Designing a minibinder against a Limnohabitans surface-adhesin E family protein

The starting design is a 93-residue minibinder, modelled with its first strand along a strand of the target and with a loop and its second helix against the neighbouring surface. The target is a surface-adhesin E family protein from Limnohabitans sp., or possibly one domain of it.

Target: MNNPDGLFFIDTKSVTEEDGIKKVWSALDYKKPQTTSNGKTYMSLQSQVQVNCKRKMARVLHMTYYSEAMLKGDTVYRQGMLHEWMEIDPSSPIYKIARKIC

Starting design: GKKKKKERINIGGIDDKDGKLITIEIIIVKDKKTGKITAKIWRAKGDVPPPPEDSPEYKTYEVTLEELEKLLAENGVDLKSYAMQMILKNLAQ

Computed backbone of the complex, before any changes:
């Protein structure tokens, strides 16, 4: 998993908790334009992540892609996901999220 | 645990050149015993709730992992994202 030239942000004020599961918004802000697989150009994206701190597992729920840096401009792409809980890889951005909010 | 791995991907707000919204629901099931992957895809104009998973409105594809990646990309899924790479790796196991 590689996010070169991007700045990663965790919105700690957005943390909520239900049934032992924490949910938080994070963002990735790129220095250079990026392109999705379907040709949409974006500069930043926002992700909603769930973390089960007790089980040390996580999943990504939503991603919203923005045409400008810092979550500004138009929404050019949006993807929702409901996937299986996955162990948190210490080398991943999700690990940094878990360290911050757990 | 489970006999199957299931992933659900919802894509919304995709604008064409006329600014029209579409909704795409993709359900991916892998049978852990056989390794078979089934993808069910439904799409509609607008912000429309998808039908139940067992609805005949879904187009069903039996695919290899390589064919799945192509199918997802053709339907607008961004395969470069960290989340999608994790899902694809999980399906490959």
């Amino acid at each position: 998993m590689n996010n070169p030239d991007g700045l990663f942000f965790i919105d700690t004020k957005s943390v909520t908790e239900e049934d032992g599961i924490k949910k938080v918004w994070s963002a990735l802000d790129y220095k250079k334009p990026q392109t999705t697989s379907n040709g949409k150009t974006y500069m930043s994206l926002q992700s909603q992540v769930q973390v089960n701190c007790k089980r040390k597992m996580a999943r990504v729920l939503h991603m919203t892609y923005y045409s400008e840096a810092m979550l500004k401009g138009d929404t050019v792409y949006r993807q929702g996901m409901l996937h299986e809980w996955m162990e948190i890889d210490p080398s991943s951005p999700i690990y940094k999220i878990a360290r911050k909010i757990c | 645990g489970k006999k199957k791995k299931k992933e659900r991907i919802n894509i919304g707000g995709i604008d064409d050149k006329d600014g029209k919204l579409i909704t795409i629901e993709i359900i991916i099931v892998k049978d852990k015993k056989t390794g078979k992957i089934t993808a069910k895809i439904w799409r509609a104009k607008g912000d429309v709730p998808p039908p139940p998973e067992d609805s005949p409105e879904y187009k069903t594809y039996e695919v290899t992992l390589e064919e799945l990646e192509k199918l997802l990309a053709e339907n607008g899924v961004d395969l470069k994202s960290y989340a999608m790479q994790m899902i694809l790796k999980n399906l490959a196991q």

Binder R8 and N10 pair through their backbones with target L82 and G80. In the loop, binder D78 hydrogen-bonds to target S37 and Y65. On the helix, binder Y82, A83, M86 and I87 cover a largely hydrophobic patch that includes target V60, M81, M86 and I94.

All structures here, and all verdicts on whether binding rises, falls or holds, come from computation rather than measurement. Each candidate is built from and compared with the reference, the best design so far. Mutations are always in the binder, and target residues are labelled as such.

1. R8->K + L79->Q. R8 pairs with and packs against target L82, while the L79 backbone bonds to target S37. The pair is predicted to be tolerated, without gain, so the reference stays. Both backbone bonds survive and only the packing at position 8 goes, suggesting that these positions work mainly through their backbones.

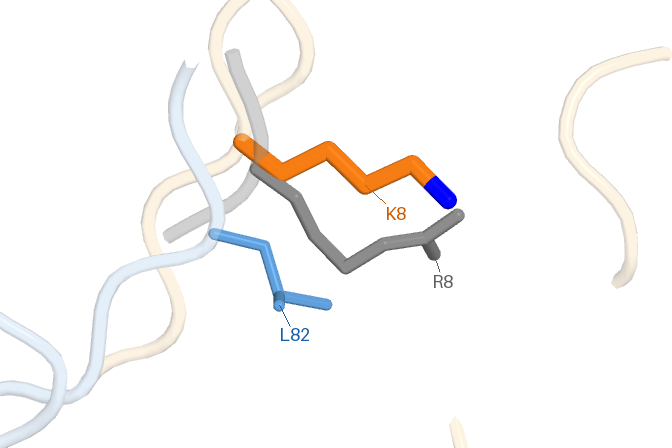
R8->K beside target L82, with the old side chain gray, the new one orange and target residues blue. These views use one predicted model apiece and draw its polar contacts as dashes; some don't hold up in repeat predictions, and the text doesn't count them.

2. I11->V + I87->K. I11 grazes target Y77, R78 and Q79, and I87 rests on target H83 and M86. The candidate is predicted to bind worse and is dropped. It has no reliable pose, though a charge on the hydrophobic patch is a plausible cause.

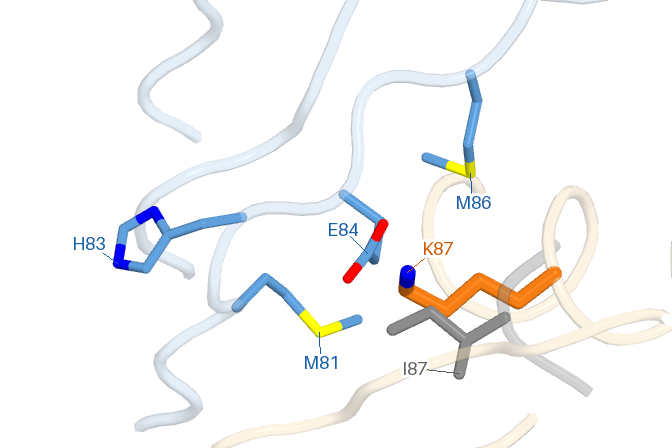
I87->K with target M81, H83, E84 and M86.

3. V77->L + S81->M. V77 lies just within reach of target S37, Y77 and Q79, and S81 contacts target M63. This candidate underperforms in silico and is set aside. Its placement is uncertain, but larger side chains may crowd the loop.

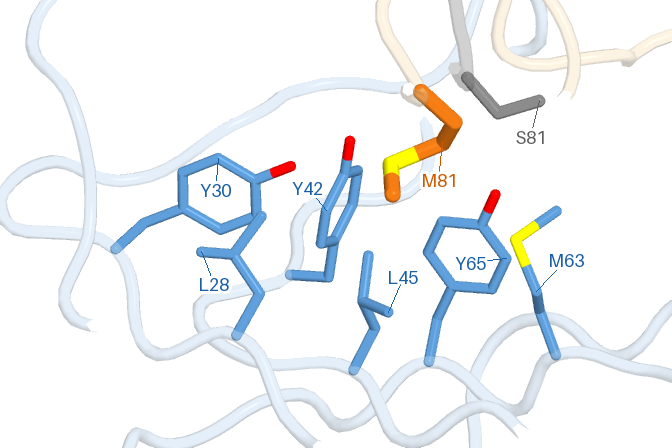
S81->M among target L28, Y30, Y42, L45, M63 and Y65.

4. L79->E + Y82->E. L79 makes its backbone bond to target S37, and Y82 packs against target M1, P93 and I94. The mutations are predicted to be severely damaging and are not kept. No dependable pose emerges. Replacing an aromatic ring with a carboxylate beside nonpolar residues is probably costly.

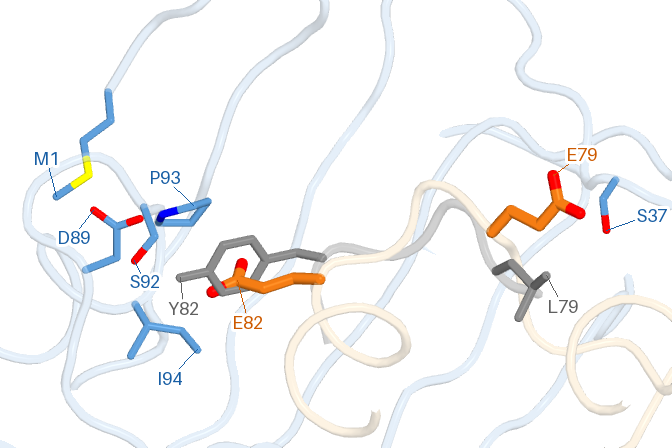
Y82->E + L79->E near target M1, S37, D89, S92, P93 and I94.

5. N10->K + G13->F. N10 pairs with target G80, and G13 only brushes target R78. The candidate is predicted to bind far better and becomes the reference. K10 keeps the pairing, F13 packs against target K40 and Y77, and binder I11 and M84 settle against target Q79. The ring plausibly fills space that glycine leaves empty, although the two mutations cannot be separated.

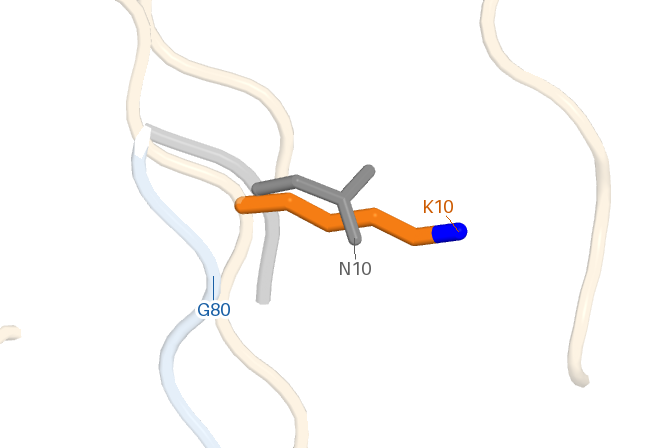
N10->K beside target G80.

6. I9->P + G12->S. I9 lies against target Q79 and M81, and G12 pairs with the backbone of target R78. The candidate underperforms badly in silico and is discarded. P9 contacts target L82 instead, while both the pairing at position 12 and that of binder R8 with target L82 disappear. Proline lacks an amide hydrogen and restricts the backbone, so it probably distorts the middle of the strand.

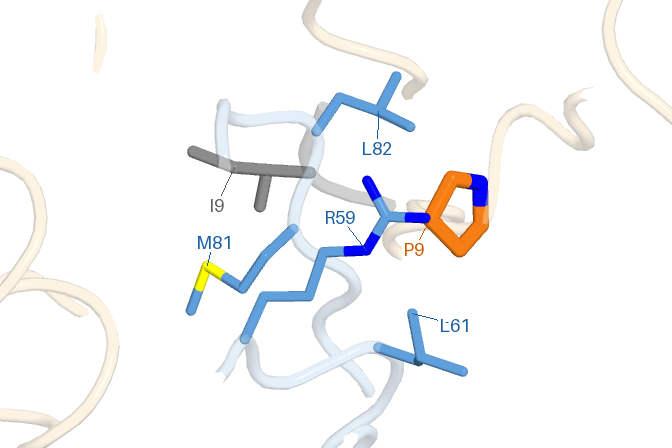
I9->P with target R59, L61, M81 and L82, the old binder overlaid on the new pose.

7. F13->E + M86->V. F13 covers target K40 and Y77, and binder M86 meets target M86 and I94. Predicted binding is much worse, and the reference stands. There is no trustworthy pose to inspect, but both mutations remove nonpolar bulk that may hold the binder in place.

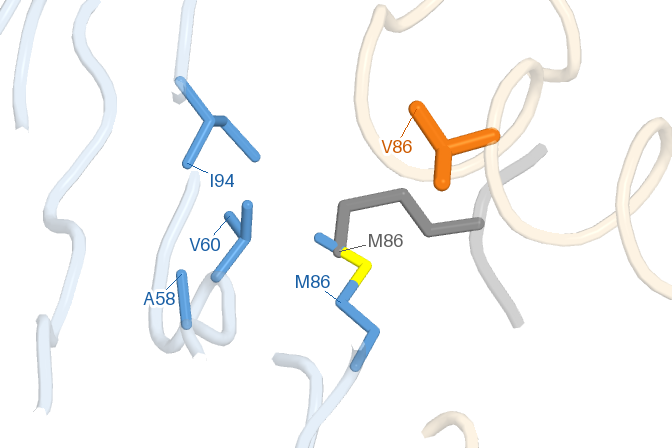
M86->V among target A58, V60, M86 and I94.

8. G12->E + I14->P. The backbones of G12 and I14 bond to target R78 and K40, respectively. The pair is predicted to be advantageous and is carried forward. Both bonds persist, E12 adds a salt bridge to target R78, and P14 packs on target V76. Either addition could help. Unlike P9, this proline lies beyond the paired stretch, which may be why it fits.

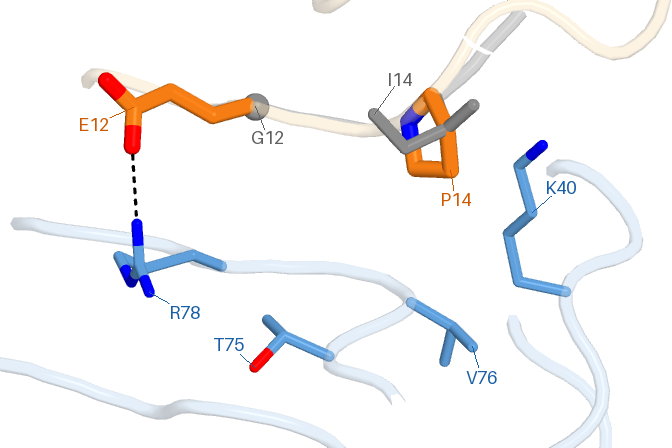
G12->E + I14->P with target K40, T75, V76 and R78.

9. D78->F + M86->F. D78 hydrogen-bonds to target S37, Y65 and Y77, and binder M86 touches target M86 and I94. The candidate is predicted to bind far worse and is left behind. The rings add packing, F78 with target Y42 and F86 with target A58. However, the aspartate's side-chain bonds vanish, as do those from binder L79 and K80 to target S37 and T35. Extra packing apparently cannot replace this polar network.

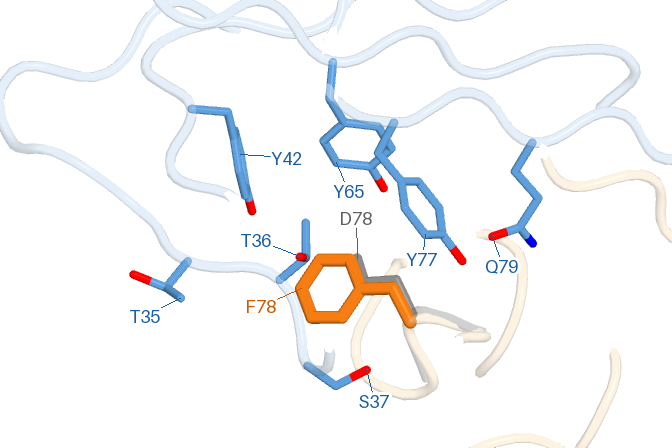
D78->F among target T35, T36, S37, Y42, Y65, Y77 and Q79.

10. F13->N + K89->W. F13 packs against target K40 and Y77, while K89 scarcely reaches target D89. The candidate underperforms in silico, leaving the reference unchanged. W89 spreads over target E87 to P90, and binder Y82 gains contacts, but N13 only skims the surface and binder E7 and I11 lose contacts. The lost ring at position 13 may outweigh the gains, consistent with candidate 7.

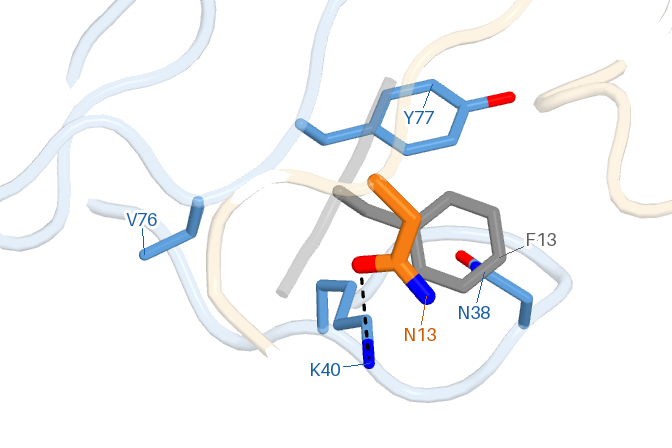
F13->N near target N38, K40, V76 and Y77.

11. P14->I + Y82->F. P14 contacts target K40 and V76. Y82 now occupies a pocket of target L28, V60, M63, P93 and I94 and hydrogen-bonds to target S47. The changes are predicted to be damaging and are not retained. I14 loses target V76, and F82 loses target S47 and M63. Either the proline's packing or the tyrosine's hydroxyl could account for this.

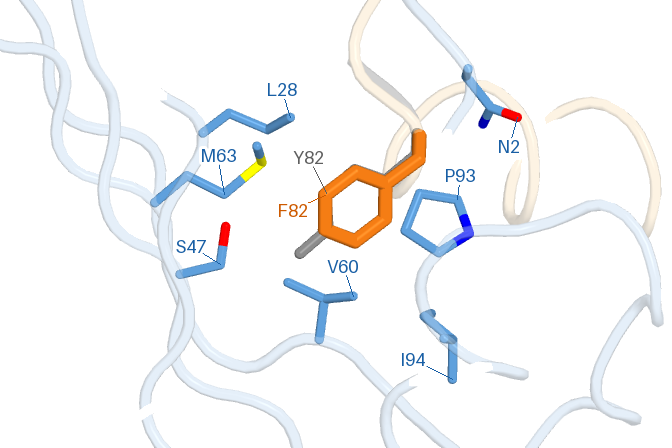
Y82->F among target N2, L28, S47, V60, M63, P93 and I94.

12. I11->M + A83->V. I11 sits against target Y77 and Q79, and A83 against target V60 and M81. Predicted binding falls sharply, so the reference holds. M11 gives up target Q79, V83 adds target M63, and binder E7 loses its bond to target E84. Valine may be too bulky where the helix approaches so closely.

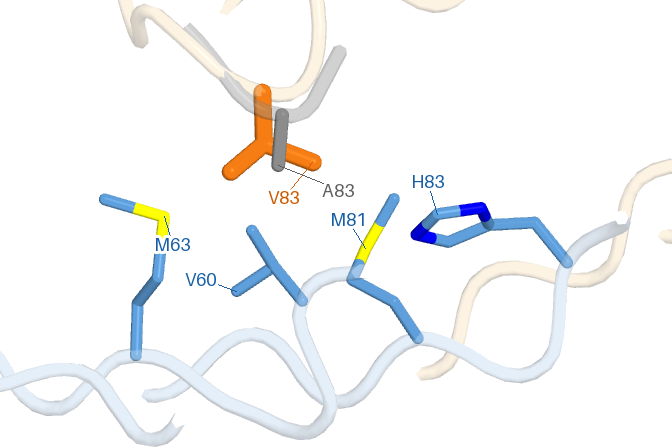
A83->V with target V60, M63, M81 and H83.

13. D16->T + V77->M. D16 forms a salt bridge with target K40, and V77 lightly touches target S37, Y77 and Q79. This candidate underperforms heavily in silico and is dropped. The bridge is gone, and the M77 backbone bonds to target S37 while binder D78 and L79 lose bonds to it. As in candidate 3, a larger residue at position 77 may disturb the loop.

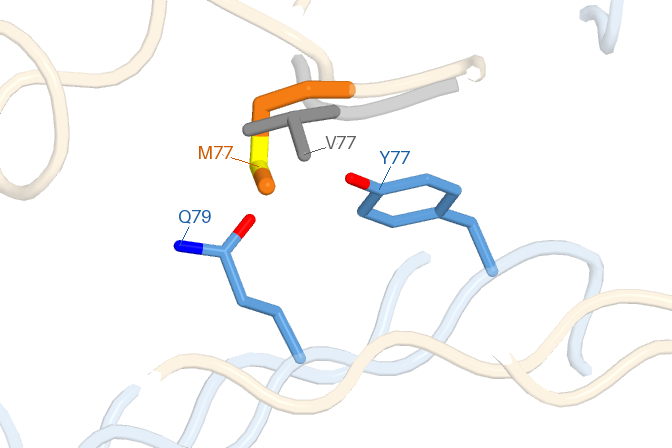
V77->M beside target Y77 and Q79.

14. D16->W + I87->T. D16 pairs its charge with target K40, and I87 packs on target M81, H83 and M86. The pair is predicted to be highly damaging and goes no further. W16 finds no lasting partner, T87 hardly reaches target M86, and binder E7, I9 and G76 lose contacts. Losing both a salt bridge and a hydrophobic support probably loosens the whole interface.

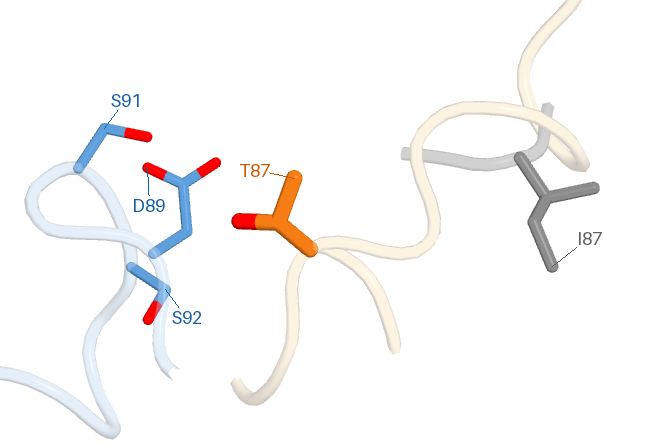
I87->T with target D89, S91 and S92, the old binder overlaid on the new pose.

15. K4->R + Y82->K. K4 grazes target E84, and Y82 fills its pocket beside target S47. The candidate is predicted to bind worse and is passed over. R4 remains just as peripheral, whereas K82 retains only target P93. The vacated pocket is the likelier cause.

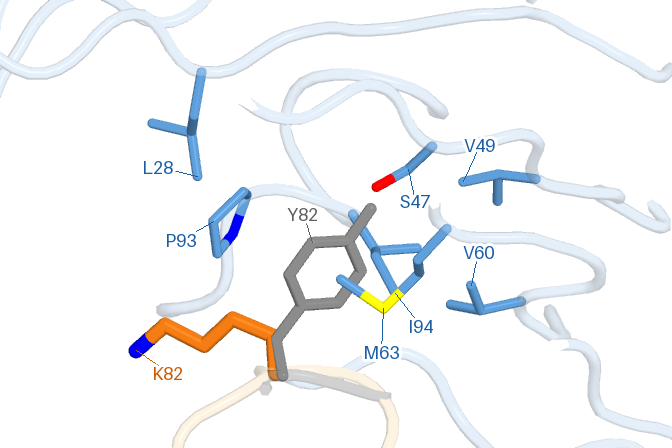
Y82->K among target L28, S47, V49, V60, M63, P93 and I94.

16. E12->K + A83->V. E12 pairs with and forms a salt bridge to target R78, and A83 contacts target V60 and M81. In silico the candidate underperforms by a wide margin, and the reference remains. K12 keeps the backbone pairing but puts like charges together. V83 again reaches target M63, while binder Y82 loses target V60 and binder I87 loses target H83. Repulsion and crowding may both contribute, since V83 is never tested alone.

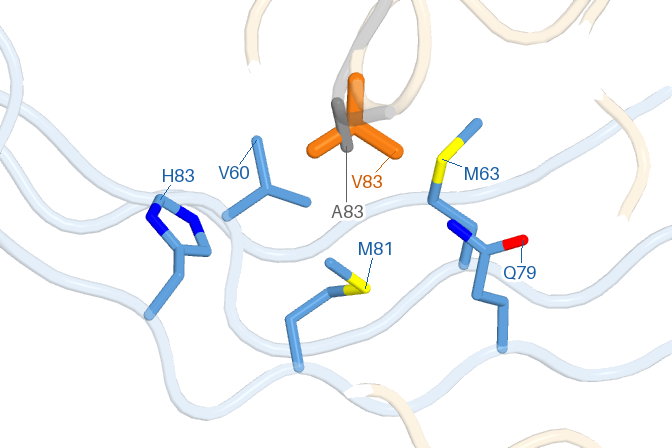
A83->V with target V60, M63, Q79, M81 and H83.

17. K5->L + E7->A. K5 now only brushes target E84, while E7 packs on target H83 and bonds to the backbone of target E84. The candidate outperforms the reference in silico and replaces it. A7 makes little contact, but L5 packs against target E84 and M86, and binder K6 pairs with the target E84 backbone. Binder M86 and K89 gain contacts, though binder I87 loses target M81. Longer strand pairing and added packing probably outweigh the losses.

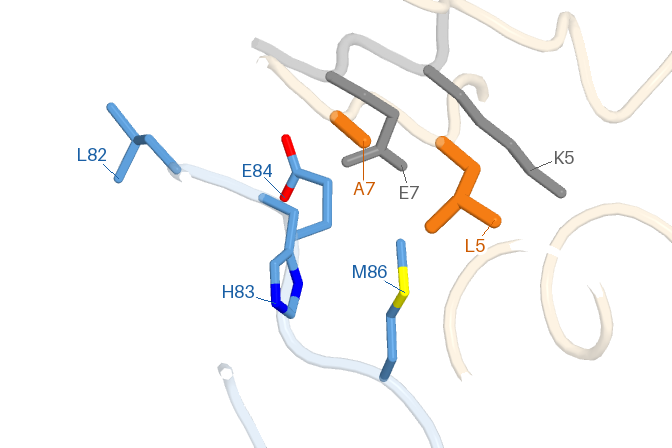
E7->A + K5->L with target L82, H83, E84 and M86.

Candidate 17 is the best design overall, carrying K5->L + E7->A + N10->K + G12->E + G13->F + I14->P. It is predicted to bind far better than the starting design, with a confidently modelled interface.

Final design: GKKKLKARIKIEFPDDKDGKLITIEIIIVKDKKTGKITAKIWRAKGDVPPPPEDSPEYKTYEVTLEELEKLLAENGVDLKSYAMQMILKNLAQ

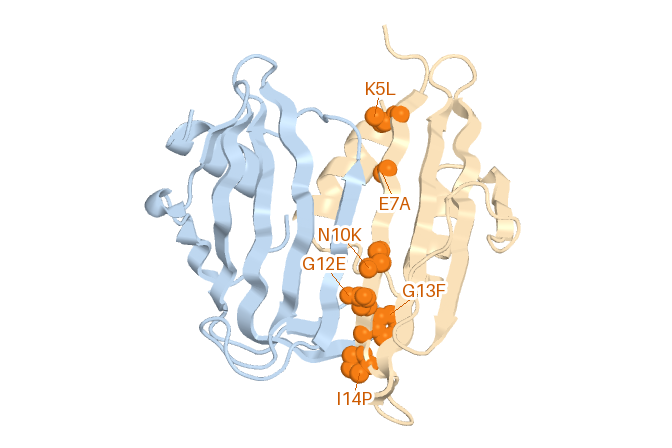
The final complex, with the target pale blue, the binder pale orange and side chains that differ from the start as orange spheres.

Because mutations come in pairs, preferences at single positions remain inferences. The predictions favor an unbroken strand in which binder positions 6, 8, 10 and 12 pair with target E84, L82, G80 and R78. Along it they favor leucine at 5, isoleucine at 9 and 11, an aromatic ring at 13 against target K40 and Y77, and proline at 14. Acidic residues at 12 and 16 complement target R78 and K40.

In the binder's loop, they favor compact residues at 77 and 81 and aspartate at 78 for target S37 and Y65. On the helix, they favor tyrosine at 82 to fill the pocket and reach target S47, alanine at 83, and methionine at 86 and isoleucine at 87 over target M86. They argue against proline within the paired strand, a positive charge facing target R78, extra bulk at the close-fitting loop and helix positions, and charged or small polar residues on the hydrophobic patch.